# Fitting a helical minibinder to the ATP synthase epsilon chain

The site on the ATP synthase epsilon chain posed a mixed chemical problem. Its strands exposed nonpolar side chains, including isoleucine, leucine and phenylalanine, with glutamates scattered around them and a proline-bearing loop alongside. A binder had to cover greasy surface while sitting next to charged groups that are costly to pull out of water.

Target sequence: MTTCPRRPSTWSAPSTKPSKRPRRWPPRRPSGRRRVTDNAVQFELVSPEKLLLSEDVEMVVVPGAEGDFGCLPGHAPMISTVRPGVIHVFEGGSVKTRIFVAGGFAEVTTSRCTVLAEEAVPLDEIDRTSVEKDLQDANEDIRDAGGNEVQLALAEARVATARAKLAAIDNLVYQ

Starting binder, a 65-residue helical protein: DKKERRKYRQVWRLFQADVFLIKTNIDDKEERKRKIREAYEKYDKDVPDKYKDRLYEAYEIVVNR

Predicted structure:
């Protein structure tokens, strides 16, 4: 039985934030304990609302612009845009985690895969009804853009994201 | 509330696009770091206070990668 504590939805300044910004350049990263084993890739997934993951995994499959690609130890360095879709995280020979991403880019090295995503949310936490409402709201915003190209582009991106979420949910039912 | 989140997502997209272009167009590691820092400083001005720490964390990851 797993009970997840929930944060109040009104967290506006949970104690230690923003007055503690460094006055200079960000601190240098300390020399870390990241072991790159023969069987692991360090996967980092960064989204605007949360840092979702920073962990060693067996493999990650990413929806790249030119097709899905797998990040394994020893992968040749590359950088690719990420299309809206699902990242699959593998451990123990099977998919452990499915994460929807709304697009972004991935930077891959021989030992690391970093994804900077416009939105990232575990697939099993996506509520279909909420996505359908987001889609409706975004379509209304397209109609309300009134020739504002920036607002139109943002609303169209929200439509694309919502449709990709619904498709991802429908594809998961397969599994 | 939702307005601030939408503004932050807009800023994020611009920062993300700049980082992608910097990393794909600039080979020199130190020049990339400098340009990414300049992009962060440019966009941080437009980030609602609630989200400034989050953009900083993302910046720290991408600049050190």
């Amino acid at each position: 039985m797993t009970t997840c504590p929930r944060r109040p939805s009104t967290w506006s300044a949970p104690s230690t934030k923003p007055s503690k910004r460094p006055r200079r350049w960000p601190p240098r990263r300390p020399s870390g304990r990241r072991r790159v084993t023969d069987n692991a890739v360090q996967f980092e997934l960064v989204s605007p609302e949360k840092l979702l993951l920073s962990e060693d995994v067996e493999m990650v499959v990413v929806p790249g612009a030119e097709g899905d690609f797998g990040c394994l130890p020893g992968h040749a360095p590359m950088i690719s845009t990420v299309r809206p879709g699902v990242i699959h995280v593998f451990e123990g020979g099977s998919v452990k985690t499915r994460i929807f991403v709304a697009g972004g880019f991935a930077e891959v090295t021989t030992s690391r895969c970093t994804v900077l995503a416009e939105e990232a949310v575990p697939l099993d936490e996506i509520d279909r009804t909420s996505v359908e409402k987001d889609l409706q709201d975004a379509n209304e915003d397209i109609r309300d853009a009134g020739g504002n190209e920036v607002q139109l582009a943002l609303a169209e991106a929200r439509v694309a994201t919502a449709r990709a979420k619904l498709a991802a949910i429908d594809n998961l039912v397969y599994q | 509330d939702k307005k601030e989140r939408r503004k932050y997502r807009q800023v994020w997209r611009l920062f993300q696009a700049d980082v992608f272009l910097i990393k794909t167009n600039i080979d020199d590691k130190e020049e990339r770091k400098r340009k990414i820092r300049e992009a962060y400083e440019k966009y941080d001005k437009d980030v609602p206070d609630k989200y400034k720490d989050r953009l900083y964390e993302a910046y720290e990851i991408v600049v050190n990668r």

All structures here were computed, and each verdict on binding was a prediction from a modeled interface, with nothing measured. A script chose the substitutions. Each variant was built on and compared with the template, the best design so far, and its substitutions were carried forward only if it became the new template.

## Helix 1 along the loop and strands

Trp12Tyr changed a binder residue that lay against the target's Val46, Ser47, Pro48, Leu116 and Ala117 and hydrogen-bonded to the Ala117 backbone. This variant was predicted to bind worse. Tyrosine kept the hydrogen bond but lost Val46 and Leu116. As the binder shifted, its Gln16 gained a bond to the target's Leu116 backbone, and its Arg13 lost a salt bridge to target Glu118. The smaller ring probably covered less nonpolar surface in this setting.

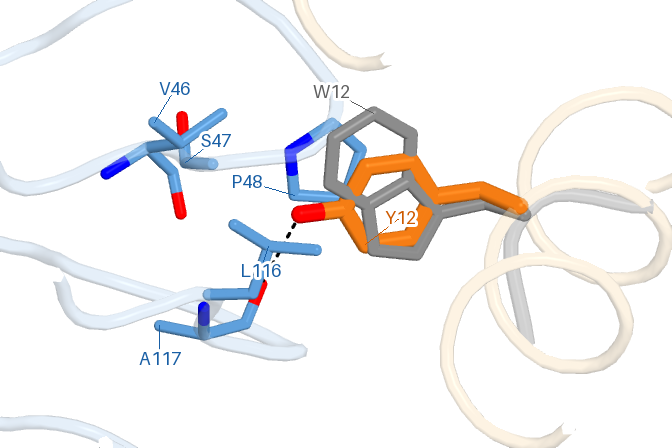
Trp12Tyr near target Val46, Pro48, Leu116 and Ala117, with the old binder laid onto the new pose, the old side chain gray, the new one orange and target residues blue. In every panel, a dashed line is a polar contact in that particular model; only those that persist from model to model count as bonds in the text.

Lys23Ala shortened a side chain that rested on target Ile79 and formed a salt bridge with Glu107. The result was a predicted loss. Alanine only grazed Ile79, and binder Arg54 slipped off target Glu49. Lysine likely suited this boundary because its carbon chain could cover nonpolar surface while its charged tip met the acid.

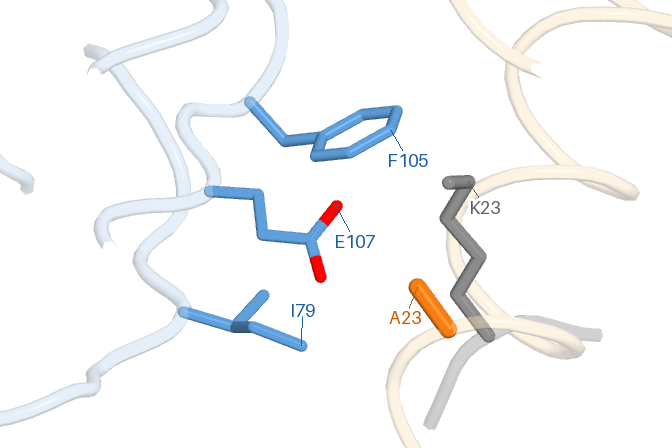
Lys23Ala with target Ile79, Phe105 and Glu107.

Arg5Gly removed the binder's salt bridge to target Glu49 and was predicted to be harmless. Glycine made no lasting contact. An ion pair at the edge of an interface competes with water, which may explain why this one was dispensable.

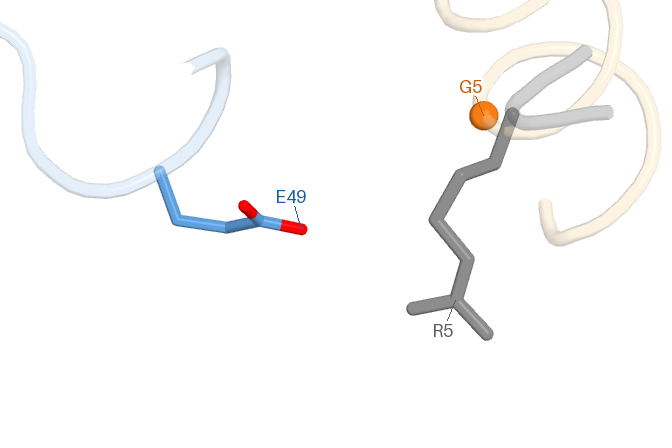
Arg5Gly beside target Glu49.

Arg9Ile, Gln10Phe, Asp44Glu and Asn64Ala came together. Binder Arg9 had brushed target Glu118 and Glu119, Gln10 had brushed target Leu154, and the other two had no steady partners. The combination was predicted to be harmful. Ile9 reached target Pro48 and Phe10 settled against Leu154, so the new nonpolar contacts did not explain the result, and no single substitution could be blamed.

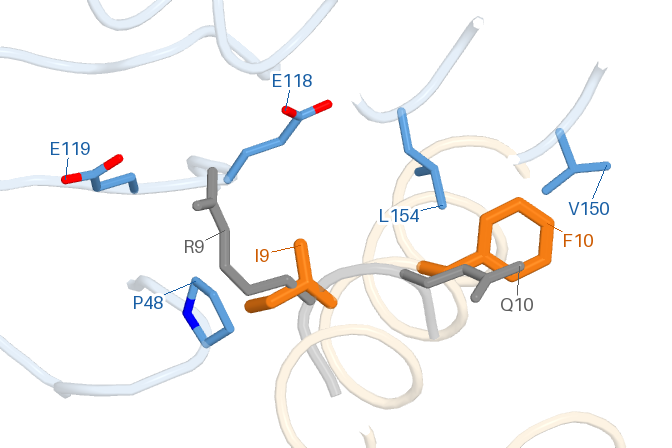
Arg9Ile and Gln10Phe near target Pro48, Glu118, Glu119 and Leu154.

## Helix 2, off the contact face

Glu41Thr altered a binder position with no regular target contact. Predicted binding stayed about the same. Threonine also stood clear, and a salt bridge that appeared between binder Asp53 and target Lys20 as the pose moved brought no evident benefit.

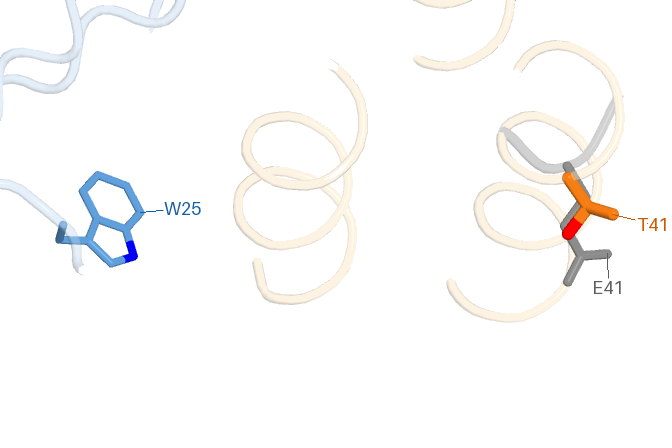
Glu41Thr with target Trp25.

Glu41Trp and Asp44Glu replaced two acids on helix 2, neither engaged with the target. The pair was predicted to be harmless. Neither new residue found a partner, suggesting that even a large aromatic at binder position 41 mattered little to the interface.

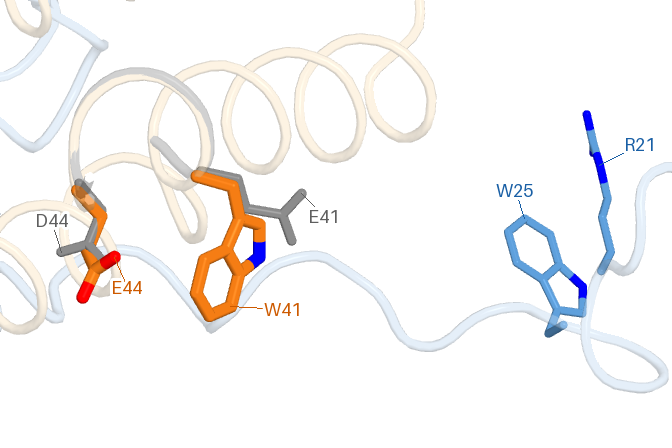
Glu41Trp and Asp44Glu with target Arg21 and Trp25.

## The central strands and the binder's periphery

Arg13Lys and Gln16Val changed the middle of helix 1, where Arg13 had a salt bridge to target Glu118 and Gln16 lay across target Phe105 and Leu116. This variant was predicted to bind better and became the template. Lys13 still touched Glu118 without the bridge, Val16 kept both nonpolar partners, and binder Lys23 gained contact with Phe105. Exchanging a polar amide for a small hydrocarbon plausibly suited that greasy patch, although neither substitution was tested alone.

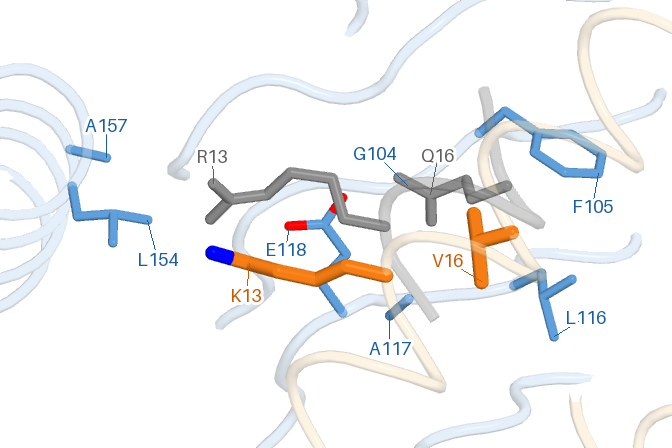
Gln16Val and Arg13Lys near target Phe105, Leu116 and Glu118.

Lys52Leu changed a helix 3 residue that had no stable contact with the target. It brought neither a predicted gain nor a loss. The leucine remained unengaged, so its hydrophobicity presumably had nothing to act on.

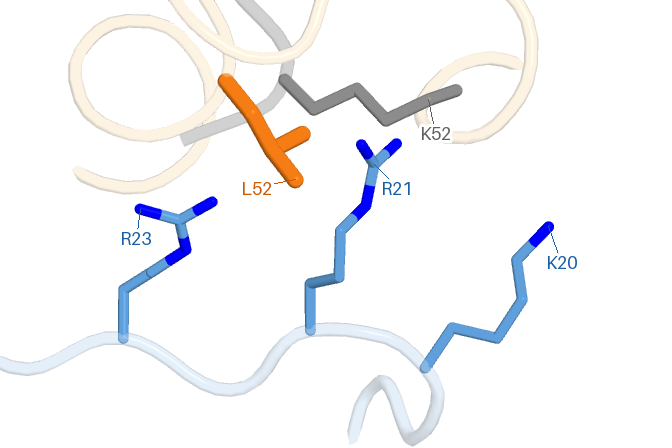
Lys52Leu with target Lys20, Arg21 and Arg23.

Trp12Asp replaced the binder ring that sat against target Val46, Ser47, Pro48 and Leu116 and bonded to the Ala117 backbone. The predicted loss was large, and the binder could no longer be placed reliably. With no trustworthy contacts to read, the likely explanation was that a short, charged carboxylate could not substitute for an aromatic ring on largely nonpolar surface near Glu118.

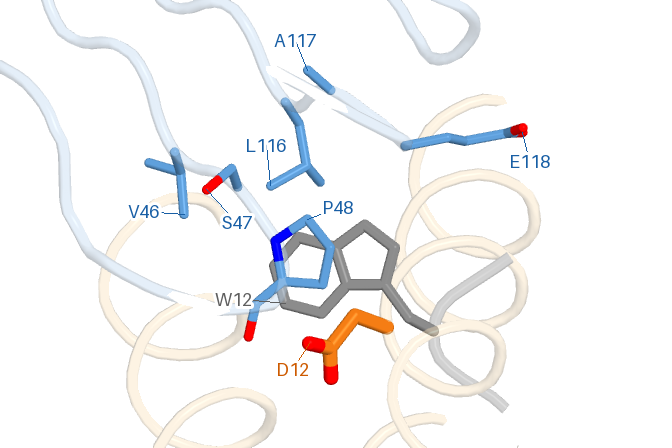
Trp12Asp, laid onto the earlier design's pose, with target Val46, Pro48, Leu116, Ala117 and Glu118.

Another variant combined Val16Tyr, Lys23Met, Thr24Met and Tyr40Trp. Val16 had touched target Phe105 and Leu116, Lys23 had spanned Ile79, Phe105 and Glu107, Thr24 had met Ile79, and Tyr40 had no steady partner. It was predicted to bind far worse. Tyr16 spread onto target Gly104 and Glu118, Met23 lost Ile79 and the Glu107 salt bridge, Met24 stayed on Ile79, and Trp40 remained free. New bridges from binder Lys13 to Glu118 and binder Arg32 to Glu107 did not compensate. Crowding at position 16 and the lost charge at 23 were both plausible causes, but could not be separated.

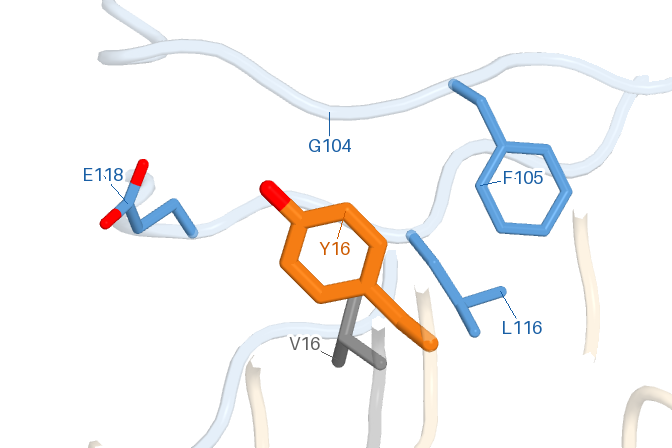
Val16Tyr with target Gly104, Phe105, Leu116 and Glu118.

## Around Leu116 and the flanking glutamates

Arg37Tyr and Val62Lys changed an unengaged helix 2 residue and a helix 3 valine that leaned on target Leu116. Together they were predicted to be harmful. Tyr37 made no lasting contact, while Lys62 reached target Phe105 and Leu116 and paired with Glu107. Meanwhile, binder Lys23 lost Phe105 and binder Ile61 lost target Val46. The long lysine may have gained its salt bridge at the expense of neighboring packing.

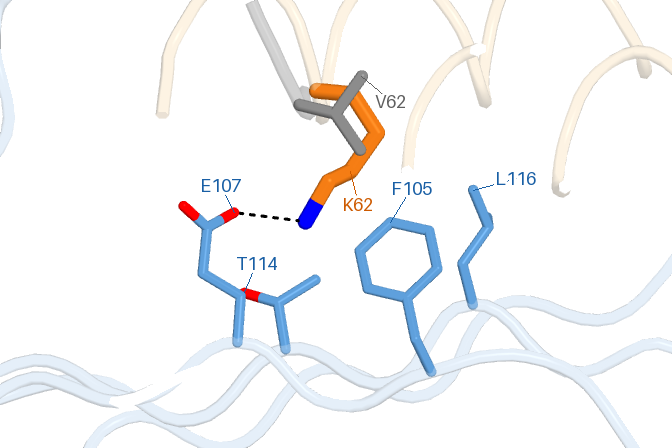
Val62Lys among target Phe105, Glu107, Thr114 and Leu116.

Lys13Tyr put a ring where the binder's lysine had lain alongside target Glu118. The variant was predicted to bind worse. Tyrosine touched the same residue, so the contacts offered little explanation, though a positive charge near the glutamate may have helped even without a direct bridge.

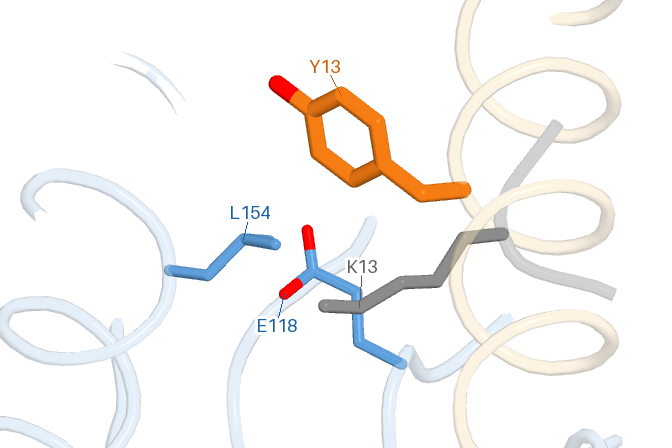
Lys13Tyr with target Glu118 and Leu154.

Arg65Lys changed the binder's terminal residue, which in this template formed a salt bridge with target Glu44 and lay against the like-charged Arg112. Conservative as it looked, it produced a predicted loss. Lysine gave up Glu44 and touched target Glu107 while staying near Arg112. It probably retained the repulsion without the compensating polar partner.

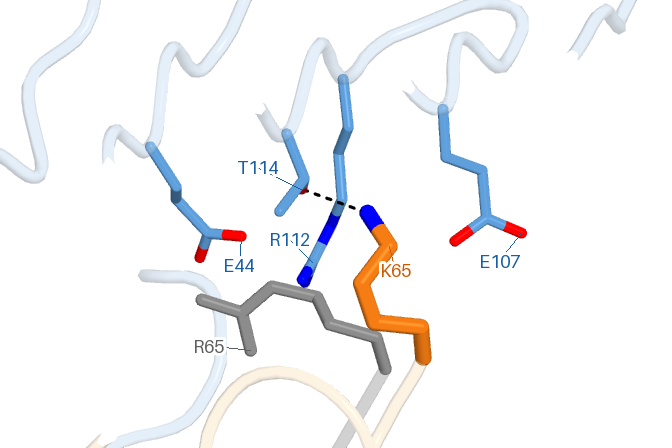
Arg65Lys with target Glu44, Glu107, Arg112 and Thr114.

Tyr8Phe, Trp12Phe, Lys13Arg and Val16Ser all fell on helix 1. Tyr8 and Trp12 had hydrogen-bonded to the backbones of target Pro48 and Ala117, respectively, while Lys13 touched Glu118 and Val16 covered Phe105 and Leu116. The set was predicted to be harmful. Both phenylalanines kept contact with Pro48 but lacked those hydrogen bonds. Ser16 retained its neighbors, Arg13 regained the Glu118 bridge, and binder Lys23 lost Phe105. The missing bonds and a polar serine on greasy surface were reasonable suspects, with none isolated.

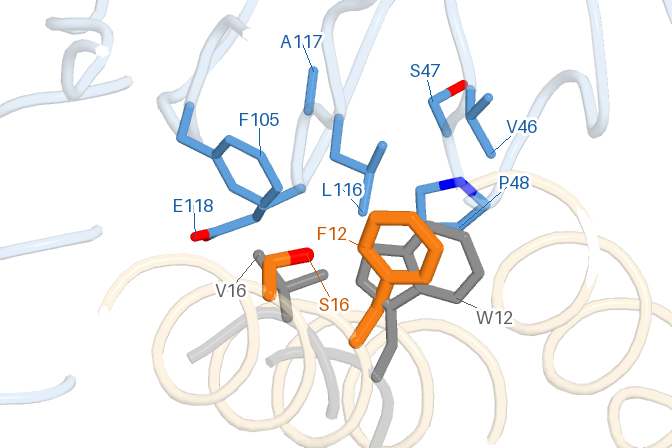
Trp12Phe and Val16Ser near target Pro48, Phe105, Leu116 and Ala117.

Arg65His again replaced the binder arginine that bridged to target Glu44 beside Arg112. Predicted binding was essentially unchanged. Histidine hydrogen-bonded to Glu44 and nestled against target Arg112 and Thr114. Taken with the lysine variant, this suggested that reaching Glu44 mattered more than carrying a positive charge.

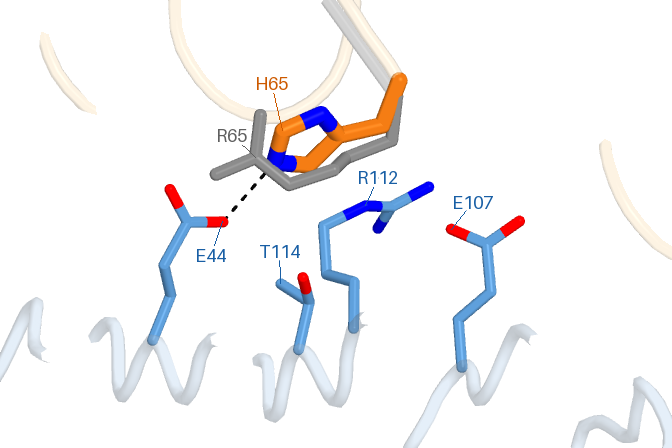
Arg65His with target Glu44, Glu107, Arg112 and Thr114.

## Helix 3 and the target's loop

Arg54Ser shortened a binder side chain that only skimmed target Pro48, Glu49 and Lys50. It gave a predicted gain and became the template. Serine sat against Glu49 and hydrogen-bonded to its backbone. Binder Glu57 gained a bond to the target's Leu51 backbone and binder Ile61 touched Leu51, although Trp12 lost target Leu116. The small side chain probably let helix 3 settle more snugly along the loop.

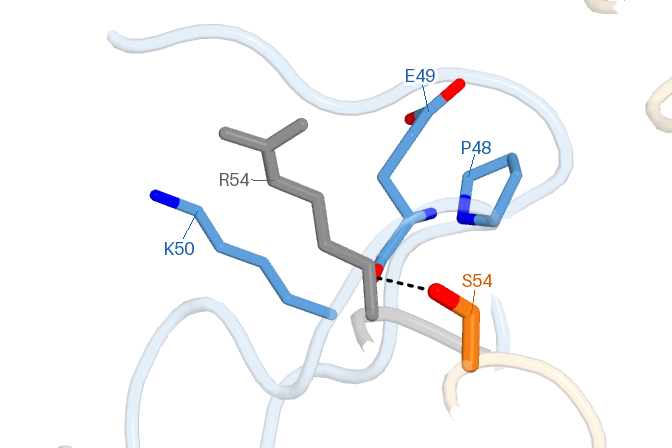
Arg54Ser beside target Pro48, Glu49 and Lys50.

Phe20Leu, Tyr51Trp, Tyr56Ile and Glu57Leu arrived as a group. Phe20 had covered target Ile79, Thr81 and Phe105, Tyr51 had grazed Glu49, Tyr56 had touched target Trp11, and Glu57 had bonded to the Leu51 backbone. Overall, they were predicted to be harmless. Leu20 kept only Phe105 and Ile56 lost contact, whereas Trp51 rested on Glu49 and Leu57 on Leu51. Gains and losses may have canceled, and the template stayed.

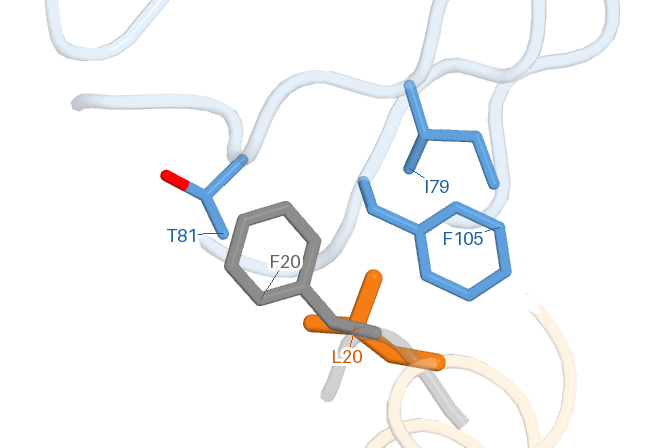
Phe20Leu with target Ile79, Thr81 and Phe105.

Gln10Lys, Trp12Tyr, Glu57Leu and Val62Ala were also combined. Gln10 had no steady partner, Trp12 lay on target Val46, Ser47 and Pro48 with its bond to Ala117, Glu57 bonded to the Leu51 backbone, and Val62 touched Leu116. This variant was predicted to bind better and became the template. Tyr12 kept the hydrogen bond and fitted against Ser47, Pro48, Ala117 and Glu118, while Leu57 covered target Lys50 and Leu51. Lys10 stayed free and Ala62 scarcely reached Leu116. Binder Tyr51 gained target Glu49 as Ile61 lost Leu51.

Trp12Tyr alone had been a predicted loss, and Glu57Leu had appeared in a neutral group, so neither could claim the credit. Tyrosine may have cost less here because the tryptophan had already lost Leu116.

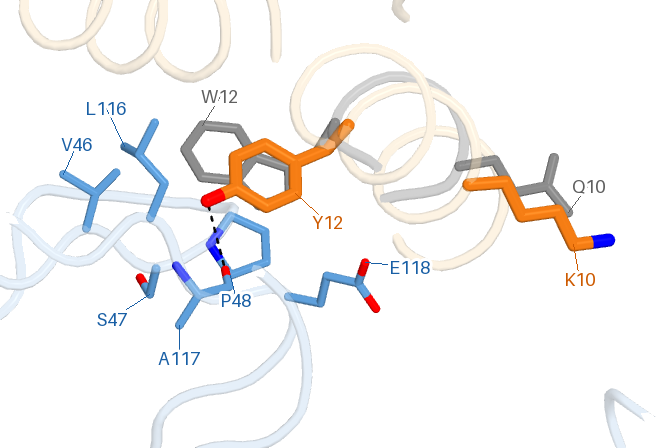
Trp12Tyr and Gln10Lys near target Ser47, Pro48, Ala117 and Glu118.

## The whole interface

That template was the best design overall, with a confidently modeled interface, and was predicted to bind far better than the start. It carried Gln10Lys, Trp12Tyr, Arg13Lys, Gln16Val, Arg54Ser, Glu57Leu and Val62Ala.

Final binder sequence: DKKERRKYRKVYKLFVADVFLIKTNIDDKEERKRKIREAYEKYDKDVPDKYKDSLYLAYEIAVNR

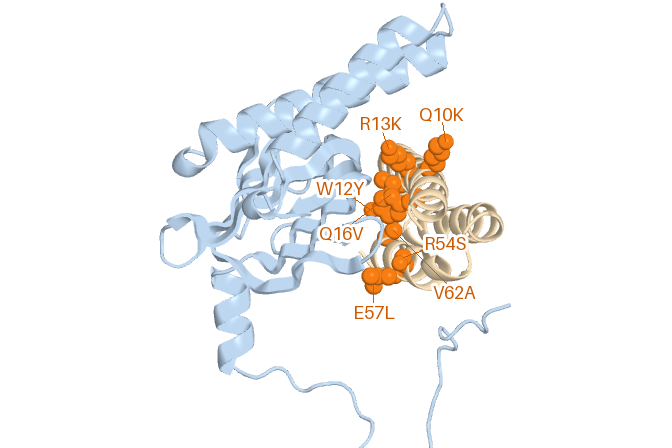
The final complex, with the target pale blue, the binder pale orange and side chains that differ from the start as orange spheres.

The predictions favored a helix 1 with an aromatic hydrogen-bond donor at binder position 12, facing target Pro48 and Ala117, and a compact nonpolar residue at 16 over Phe105 and Leu116. Binder Tyr8 held the Pro48 backbone, while Val19, Phe20 and Thr24 covered the target's Phe105 and Ile79 patch, though none was tested alone. Lysine suited position 23, between target Ile79 and Glu107, and position 13, beside Glu118.

On helix 3, they favored a small hydrogen-bonding residue at 54 against target Glu49, and accommodated nonpolar residues at 57 and 61 over Leu51 and Val46. Binder position 65 did best with a side chain that reached target Glu44.

Above all, the predictions argued against aspartate at binder position 12. They also disfavored alanine at 23, tyrosine at 13, lysine at 65 and, less certainly, bulk at 16 or 62. Extra salt bridges were no dependable route to a predicted gain, and hydrophobic residues added away from the contact face offered none.